User: What surface of acyl-CoA-binding protein does this 94-residue minibinder cover?

Target: MADLKAQFEQASKDVKDLSERPDNDTLLKLYALYKQGSEGDVNGPKPGFFDFVGTAKHEAWSKLKGTAPDEAQKKYVDLVKKLRG

Starting binder: GKSEKEVLRLIAIAALEVVFGFKPPKDLDYESSSEETREKIKLLIDMNPEKVVKEVLEMIQEQIEEEDDYENLSFDPEETEKKVLKKAEKYLNQ

The predicted pose of the binder on its target:
């Protein structure tokens, strides 16, 4: 059986090979869960006013503040499995 | 009435909400922006709202195309423009 970290790493590869494109909201959730699982709580300066994609990414990640990295990794793996069908 | 800067902020919030499908961030801050950003704000606040929405959506599209990890972010320009205008009008009338 693969441990959680190995599953997390595999999911990050699998997400690039989805048969259907997820909507933008789901793509941002995938980003946020990956960052939380990899780096923990959101950090660094907030994006500038006209950095729209950066703002969306920062907001999505910030909503996961306080989530343990291994919990985020599990949620990421589960979401990728759901998207694969 | 709302200031020109607040109008631009509400349009930016509406665009984020329509394109990315989440509640707008409460702390968008352009008061501490770079001089380059302040000059862009000046240009945009002199435009009518329909043109501002088009410019904002063009900025978002360019940023999406520059992303290595999230090339799959996307939106339909014409459909999105109409939705952003409608949502921005609601915010402006509150």
């Amino acid at each position: 059986m693969a441990d959680l970290k190995a599953q997390f790493e595999q999911a990050s590869k699998d997400v690039k090979d989805l048969s259907e494109r997820p909507d933008n909201d789901t793509l941002l959730k995938l980003y946020a869960l990956y960052k939380q699982g990899s780096e923990g709580d959101v950090n660094g300066p907030k994006p500038g006013f006209f950095d729209f994609v950066g703002t969306a990414k920062h907001e999505a990640w910030s909503k996961l503040k306080g989530t343990a990295p291994d919990e985020a990794q599990k949620k990421y793996v589960d979401l990728v499995k759901k998207l694969r069908g | 009435g709302k200031s020109e800067k607040e109008v631009l902020r509400l349009i930016a919030i509406a665009a984020l909400e329509v394109v990315f499908g989440f509640k707008p961030p409460k702390d968008l801050d352009y008061e501490s922006s770079s001089e380059e950003t302040r000059e862009k704000i000046k240009l945009l606040i002199d435009m009518n709202p329909e043109k501002v929405v088009k410019e904002v959506l063009e900025m978002i599209q360019e940023q999406i195309e520059e992303e290595d990890d999230y090339e799959n972010l996307s939106f339909d320009p014409e459909e999105t423009e109409k939705k952003v205008l409608k949502k921005a009008e609601k915010y402006l009338n509150q």

Expert: It covers an aromatic patch formed by the target's F49 and F50, in a loop, and F52, in the following helix. It extends along that helix past V53, A56, K57 and E59, and across to target R21, N24, L27, L28 and Y31. Every structure and binding effect here comes from computation rather than measurement.

User: The starting binder is the running best. Its G21 has no steady contact, L28 rests on target F49, and M59 lies against target F50 and F52. What does G21Y+L28I+M59W do?

Expert: The design comes out far behind in the prediction. No reliable bound arrangement emerges, so there are no new contacts to read. Tryptophan may crowd the aromatic patch, or the loop may need glycine's flexibility.

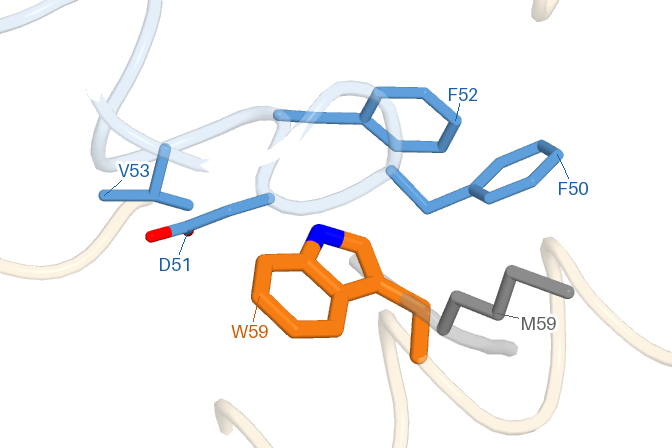
M59W near target F50, D51, F52 and V53, with the old side chain gray, the new one orange and target residues blue. These views use one predicted model apiece and draw its polar contacts as dashes; the description keeps to bonds found in a majority of the models.

User: What about F22I+I64L? Binder F22, in a loop, touches target L28, A56 and E59, while I64 in helix 3 grazes target V53.

Expert: The prediction is about level, and the running best stays. I22 keeps target A56 and E59 but loses L28, L64 settles against target V53, and binder Q63 stops packing against target F52. Small gains and losses may cancel.

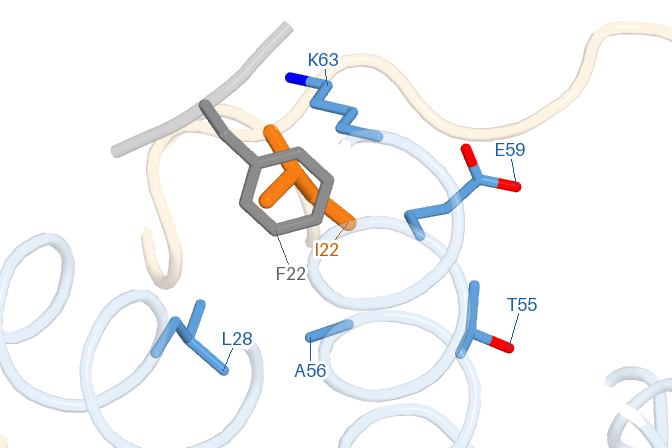
F22I beside target L28, A56 and E59.

User: Binder Q63, in helix 3, hydrogen-bonds to the target backbone at F50, F52 and V53, and loop residue L73 sits against target N24 and L27. How does Q63F+L73N fare?

Expert: It is computed to be strongly unfavorable, with no dependable placement on the target. Phenylalanine cannot form glutamine's hydrogen bonds, and asparagine offers less nonpolar surface than leucine, so either swap could be responsible.

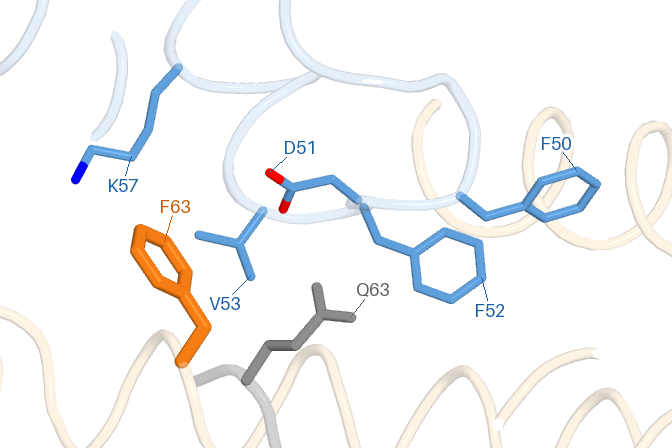
Q63F with target F50, D51, F52 and V53.

User: And F22K+Q63N, which replaces the ring against target L28, A56 and E59 and shortens that backbone-bonding amide?

Expert: This one comes out behind in the prediction. K22 touches target L28 and forms a salt bridge with target D25, and binder D69 gains one with target K57. However, N63 keeps only the backbone bond to target F52. Being one carbon shorter, asparagine probably cannot reach all three partners.

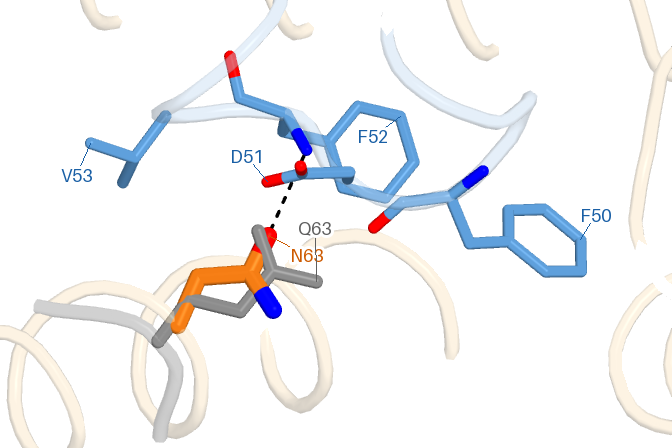
Q63N alongside target F50, D51, F52 and V53.

User: Binder Y70, in the loop after helix 3, lies against target Y31 and K57 and hydrogen-bonds to the Y31 backbone. What happens with F22I+Y70M+L73I, which also alters the contacts around target A56 and L27?

Expert: It comes out ahead in the prediction and becomes the running best, carrying all three swaps forward. M70 loses the hydrogen bond but touches target Y31, V53 and K57, while binder D69 pairs with that lysine. I22 meets target A56 and E59, and I73 retains target N24 and L27. Flexible methionine may help the loop settle, though its contribution is not isolated.

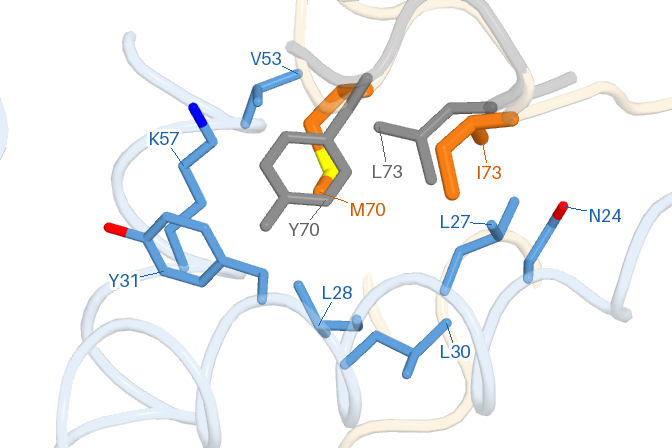
Y70M+L73I among target N24, L27, Y31, V53 and K57.

User: In helix 1, binder L8 touches target F49 and A12 touches target F52. What if both change along with the backbone-bonding glutamine, in L8F+A12I+Q63W?

Expert: The design is computed to be highly unfavorable, and no trustworthy complex emerges. Three larger side chains may overfill the space around the aromatic patch, and glutamine's amide is gone too.

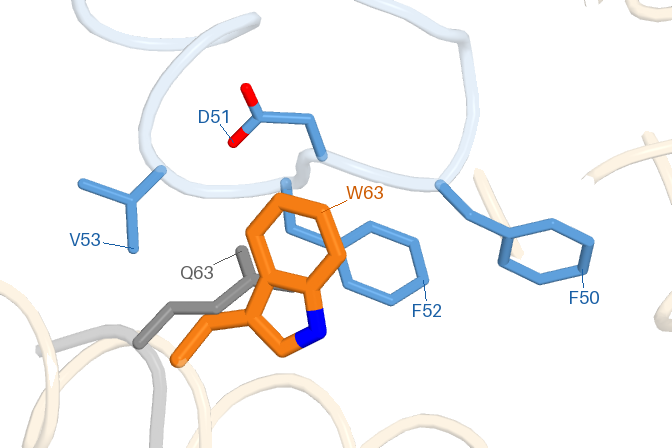
Q63W near target F50, D51, F52 and V53.

User: Binder loop residue Y30 contacts target F49 and T55, and E31 makes backbone-to-backbone hydrogen bonds with target P47 and F49. How about Y30W+E31W+Q63Y?

Expert: In the prediction it comes out far behind. W30 touches target F49 and F50, W31 has no stable partner, and Y63 leans on target F52 without glutamine's bonds. Losing hydrogen bonds at two sites probably outweighs the added aromatic surface.

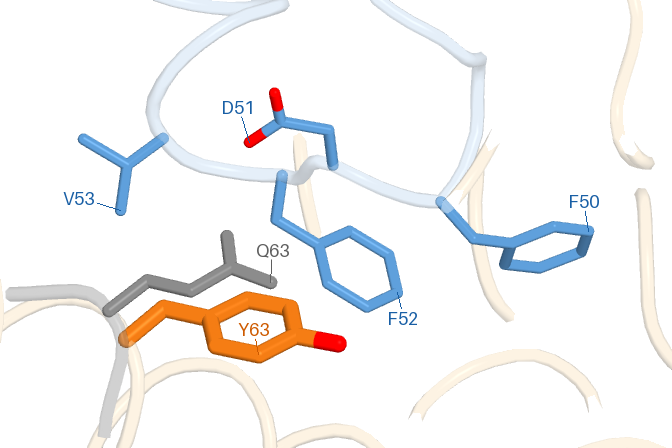
Q63Y beside target F50, D51, F52 and V53.

User: Binder L44, in helix 2, rests on target F50, and I73 on target N24 and L27. What does L44F+I73L give?

Expert: The pair is computed to be favorable, so the running best takes F44 and returns to L73. Both positions keep their partners. Binder E67 and D69 gain packing against target K57, and D69 against target Y31, while M70 leaves target V53. Ring-to-ring contact with target F50 may help, as may leucine's shape, but the two effects cannot be separated.

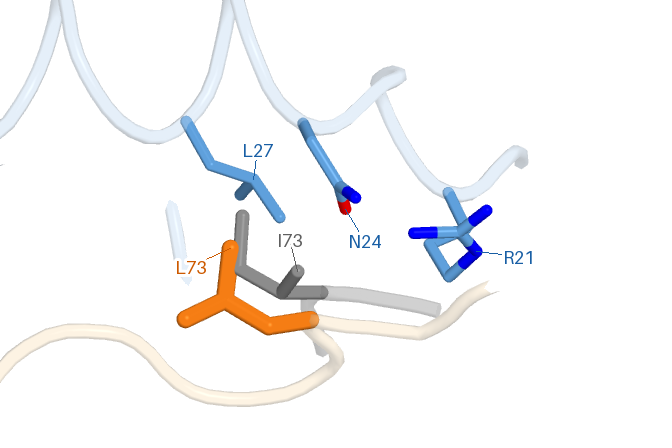
I73L with target R21, N24 and L27.

User: What of K40G+M59Q+I64L? Binder K40 in helix 2 lies along target F50, M59 spans target F50 and F52, and I64 brushes target V53.

Expert: It comes out behind in the prediction. L64 sits more fully against target V53, but G40 hardly reaches target F50 and Q59 keeps only target F52. Uncovering that F50 ring is a likely cost, and glycine may also loosen the helix.

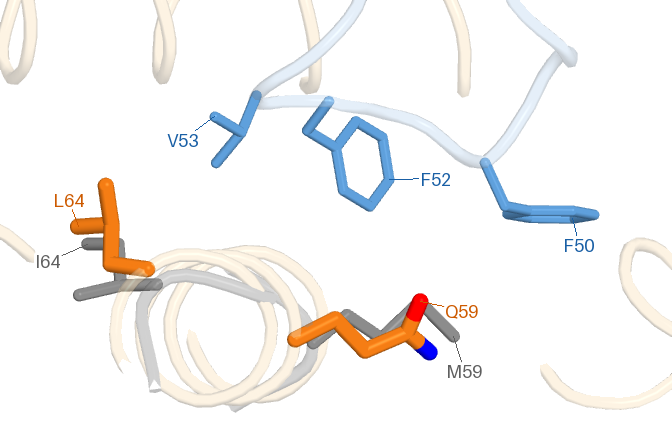
M59Q+I64L near target F50, F52 and V53.

User: Binder M70 now touches target L28, Y31 and K57, with K40 still on target F50. How does K40W+M70N do?

Expert: It is computed to be very unfavorable. W40 stays on target F50, while N70 trades methionine's packing for a hydrogen bond to target K57. Binder E67 and D69 lose packing as well, suggesting that a short polar side chain supports this loop poorly.

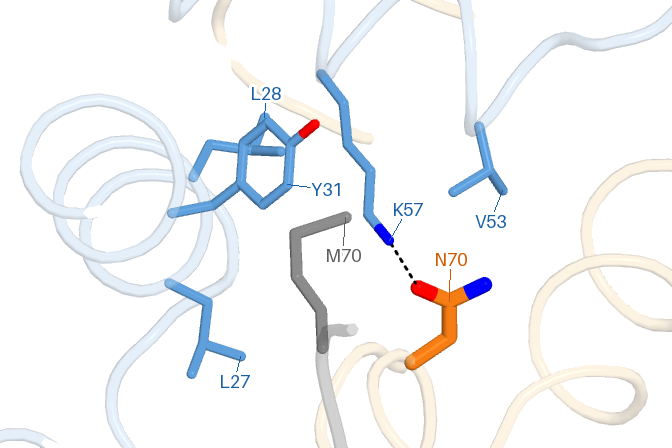
M70N among target L28, Y31 and K57.

User: Binder L16, in helix 1, contacts target F52 and T55. Loop residue S74 hydrogen-bonds to target R21 and, through its backbone, to target N24. What about L16H+S74E?

Expert: The computed effect is roughly neutral, so neither swap is kept. H16 holds leucine's partners, and E74 forms a salt bridge with target R21 while retaining the backbone bond. Binder N72 loses its packing on that arginine, so the new charge pair may simply replace other interactions.

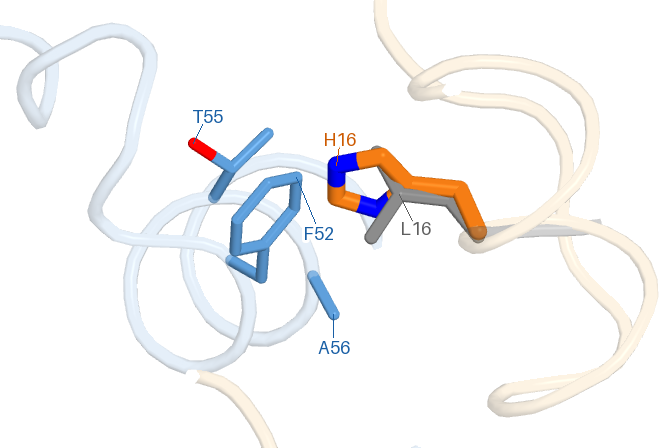
L16H beside target F52, T55 and A56.

User: Suppose both methionines become aromatic, in M59W+M70Y. The first covers target F50 and F52, the second target L28, Y31 and K57.

Expert: That design comes out far behind in the prediction. W59 keeps both partners, but Y70 lands on target V15, and binder K40 and F44 leave target F50. Tyrosine fits at position 70 in the starting binder, so the bulky tryptophan is the likelier cause of the shift.

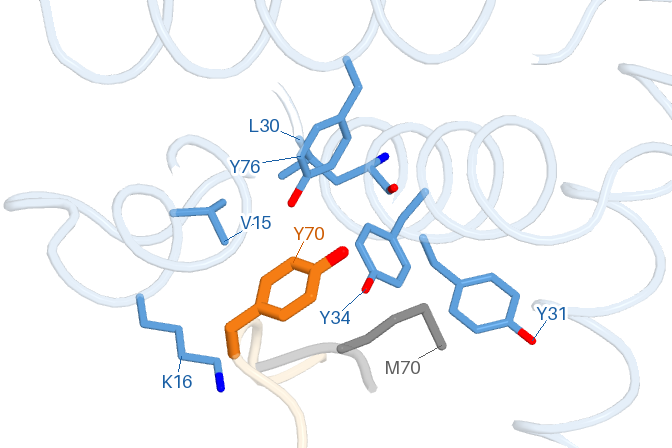
M70Y with target V15, Y31 and Y34, the old binder overlaid on the new pose.

User: And R9L+K40E+N72S? Binder R9 in helix 1 skims target F49, K40 touches target F50, and loop residue N72 lies against target R21 and bonds to it through the backbone.

Expert: The combination is computed to be unfavorable. L9 and E40 keep much the same contacts, while S72 touches target R21 and L27 without the hydrogen bond. That loss or the more negative charge may matter, but the contacts offer no clear explanation.

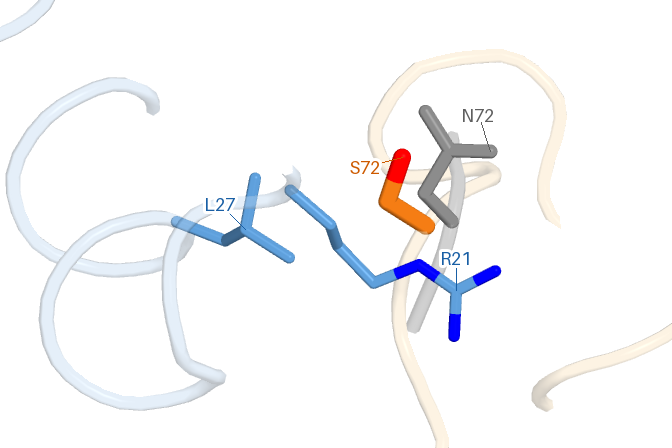
N72S next to target R21 and L27.

User: Binder K5, in helix 1, rests on target F49, and Q63 still bonds to the target backbone. What does K5F+Q63F do?

Expert: In the prediction it comes out behind. F5 finds no lasting contact, and F63 touches target F50, D51 and V53 without hydrogen bonds. Covering polar backbone groups without giving them a partner is probably costly.

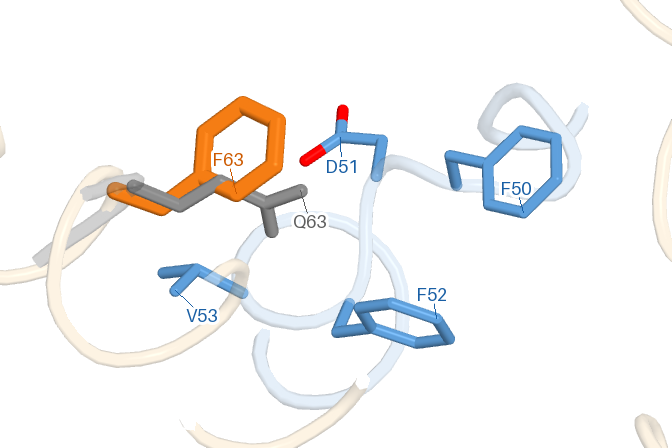
Q63F alongside target F50, D51, F52 and V53.

User: How about V56I+Q63V, changing that glutamine together with the helix 3 valine that touches target F52?

Expert: It is computed to be unfavorable by a wide margin. I56 still meets target F52, but V63 reaches only target V53, and binder E67 and D69 lose packing. The missing backbone bonds are a plausible cause, though crowding by isoleucine could contribute.

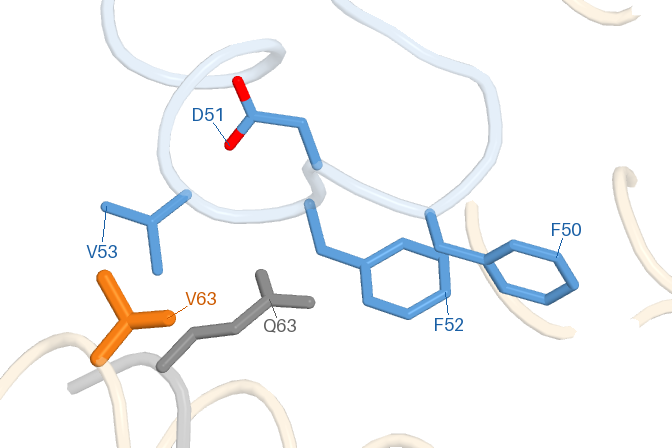
Q63V near target F50, D51, F52 and V53.

User: Binder L16 touches target F52 and T55, F20 in the same helix touches target V53 and A56, and L73 touches target N24 and L27. What follows from L16F+F20R+L73Y?

Expert: The design comes out far behind in the prediction. F16 adds target A56, and Y73 adds target L28 and F52. R20 abandons the ring's partners for salt bridges with target D25 and E59, close to the like-charged target K63. Binder V19 also loses its backbone bond to target N24, so the new contacts seem to come at the expense of the original fit.

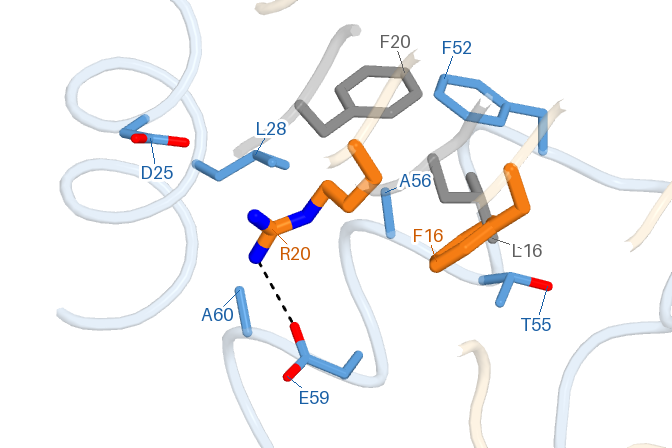
F20R+L16F among target D25, L28, F52, A56 and E59.

User: What about K23W+F44V+Q63L? Binder loop residue K23 grazes target E59 and K63, F44 sits on target F50, and Q63 holds the target backbone.

Expert: It is computed to be strongly unfavorable, with no credible docking to inspect. Leucine is near glutamine's size but lacks its amide, and valine probably covers less of target F50.

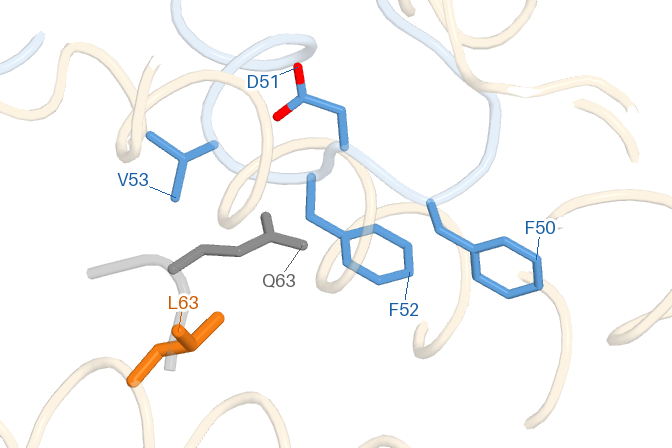
Q63L with target F50, D51, F52 and V53, the variant overlaid on the earlier design's pose.

User: Binder loop residue D69 touches target Y31 and forms a salt bridge with target K57. How does K23R+K40R+D69H fare, with arginines replacing the lysines near target E59 and F50?

Expert: It comes out behind in the prediction. R23 remains peripheral, R40 has no steady contact, and H69 keeps only target Y31. Mostly uncharged histidine is probably a poor partner for lysine, and reduced cover on target F50 may add to the cost.

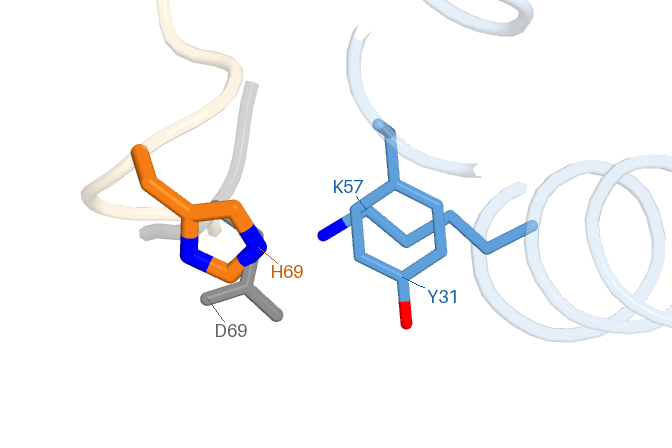
D69H beside target Y31 and K57.

User: And K40F+M59Y, where the binder's lysine touches target F50 and its methionine touches target F50 and F52?

Expert: The pair is computed to be highly unfavorable. Both rings keep those partners, yet binder F44 loses target F50 and D69 loses packing against target K57. The added rings may compete for space that is already filled.

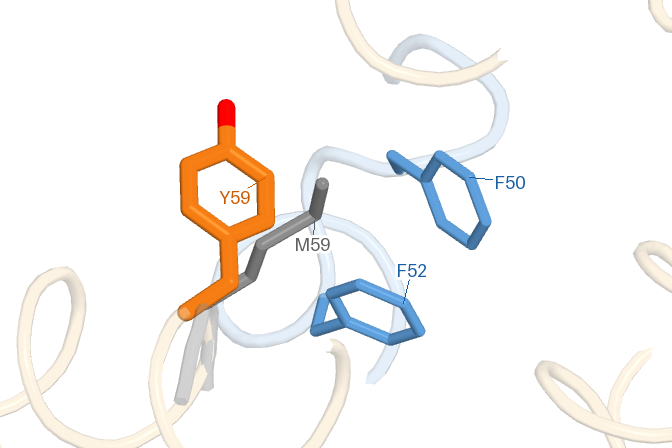
M59Y with target F50 and F52.

User: Which design is best overall?

Expert: The one carrying F22I+L44F+Y70M, which comes out far ahead of the start in the prediction and has a confidently modelled interface.

Its sequence is: GKSEKEVLRLIAIAALEVVFGIKPPKDLDYESSSEETREKIKLFIDMNPEKVVKEVLEMIQEQIEEEDDMENLSFDPEETEKKVLKKAEKYLNQ

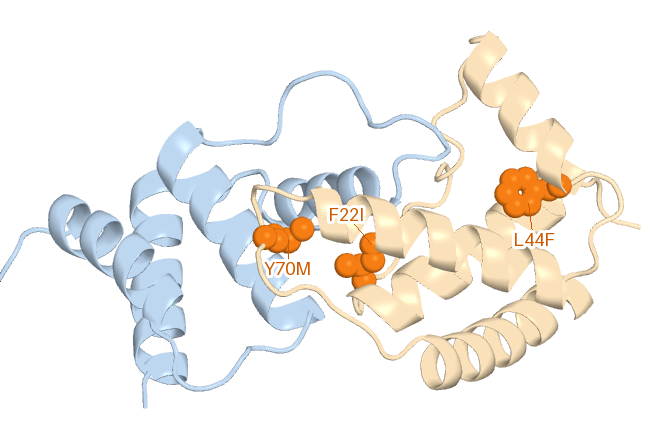
The whole final complex, with the target pale blue, the binder pale orange and side chains that differ from the start as orange spheres.

User: What does this target want from a binder?

Expert: The predictions favor glutamine at binder position 63, bonding to the target backbone at F50, F52 and V53. Every design that replaces it falls behind, though always with other swaps present. Around it, they favor fitted nonpolar surfaces: binder K5's hydrocarbon stem and L8 on target F49; binder K40's stem, I41 and F44 on target F50; and binder A12, L16, V56, M59 and I60 on target F52. Binder F20 and I22 extend that cover over target A56.

In the loop after helix 3, they favor acidic E67 and D69 beside target K57, flexible M70 against target Y31, leucine at 73 against target L27, and hydrogen bonds from positions 72 and 74 to target R21.

With the caution that the swaps come in groups, the predictions argue against large rings at binder position 59, positive charge at 20, a short polar residue at 70, and giving up backbone hydrogen bonds for extra bulk.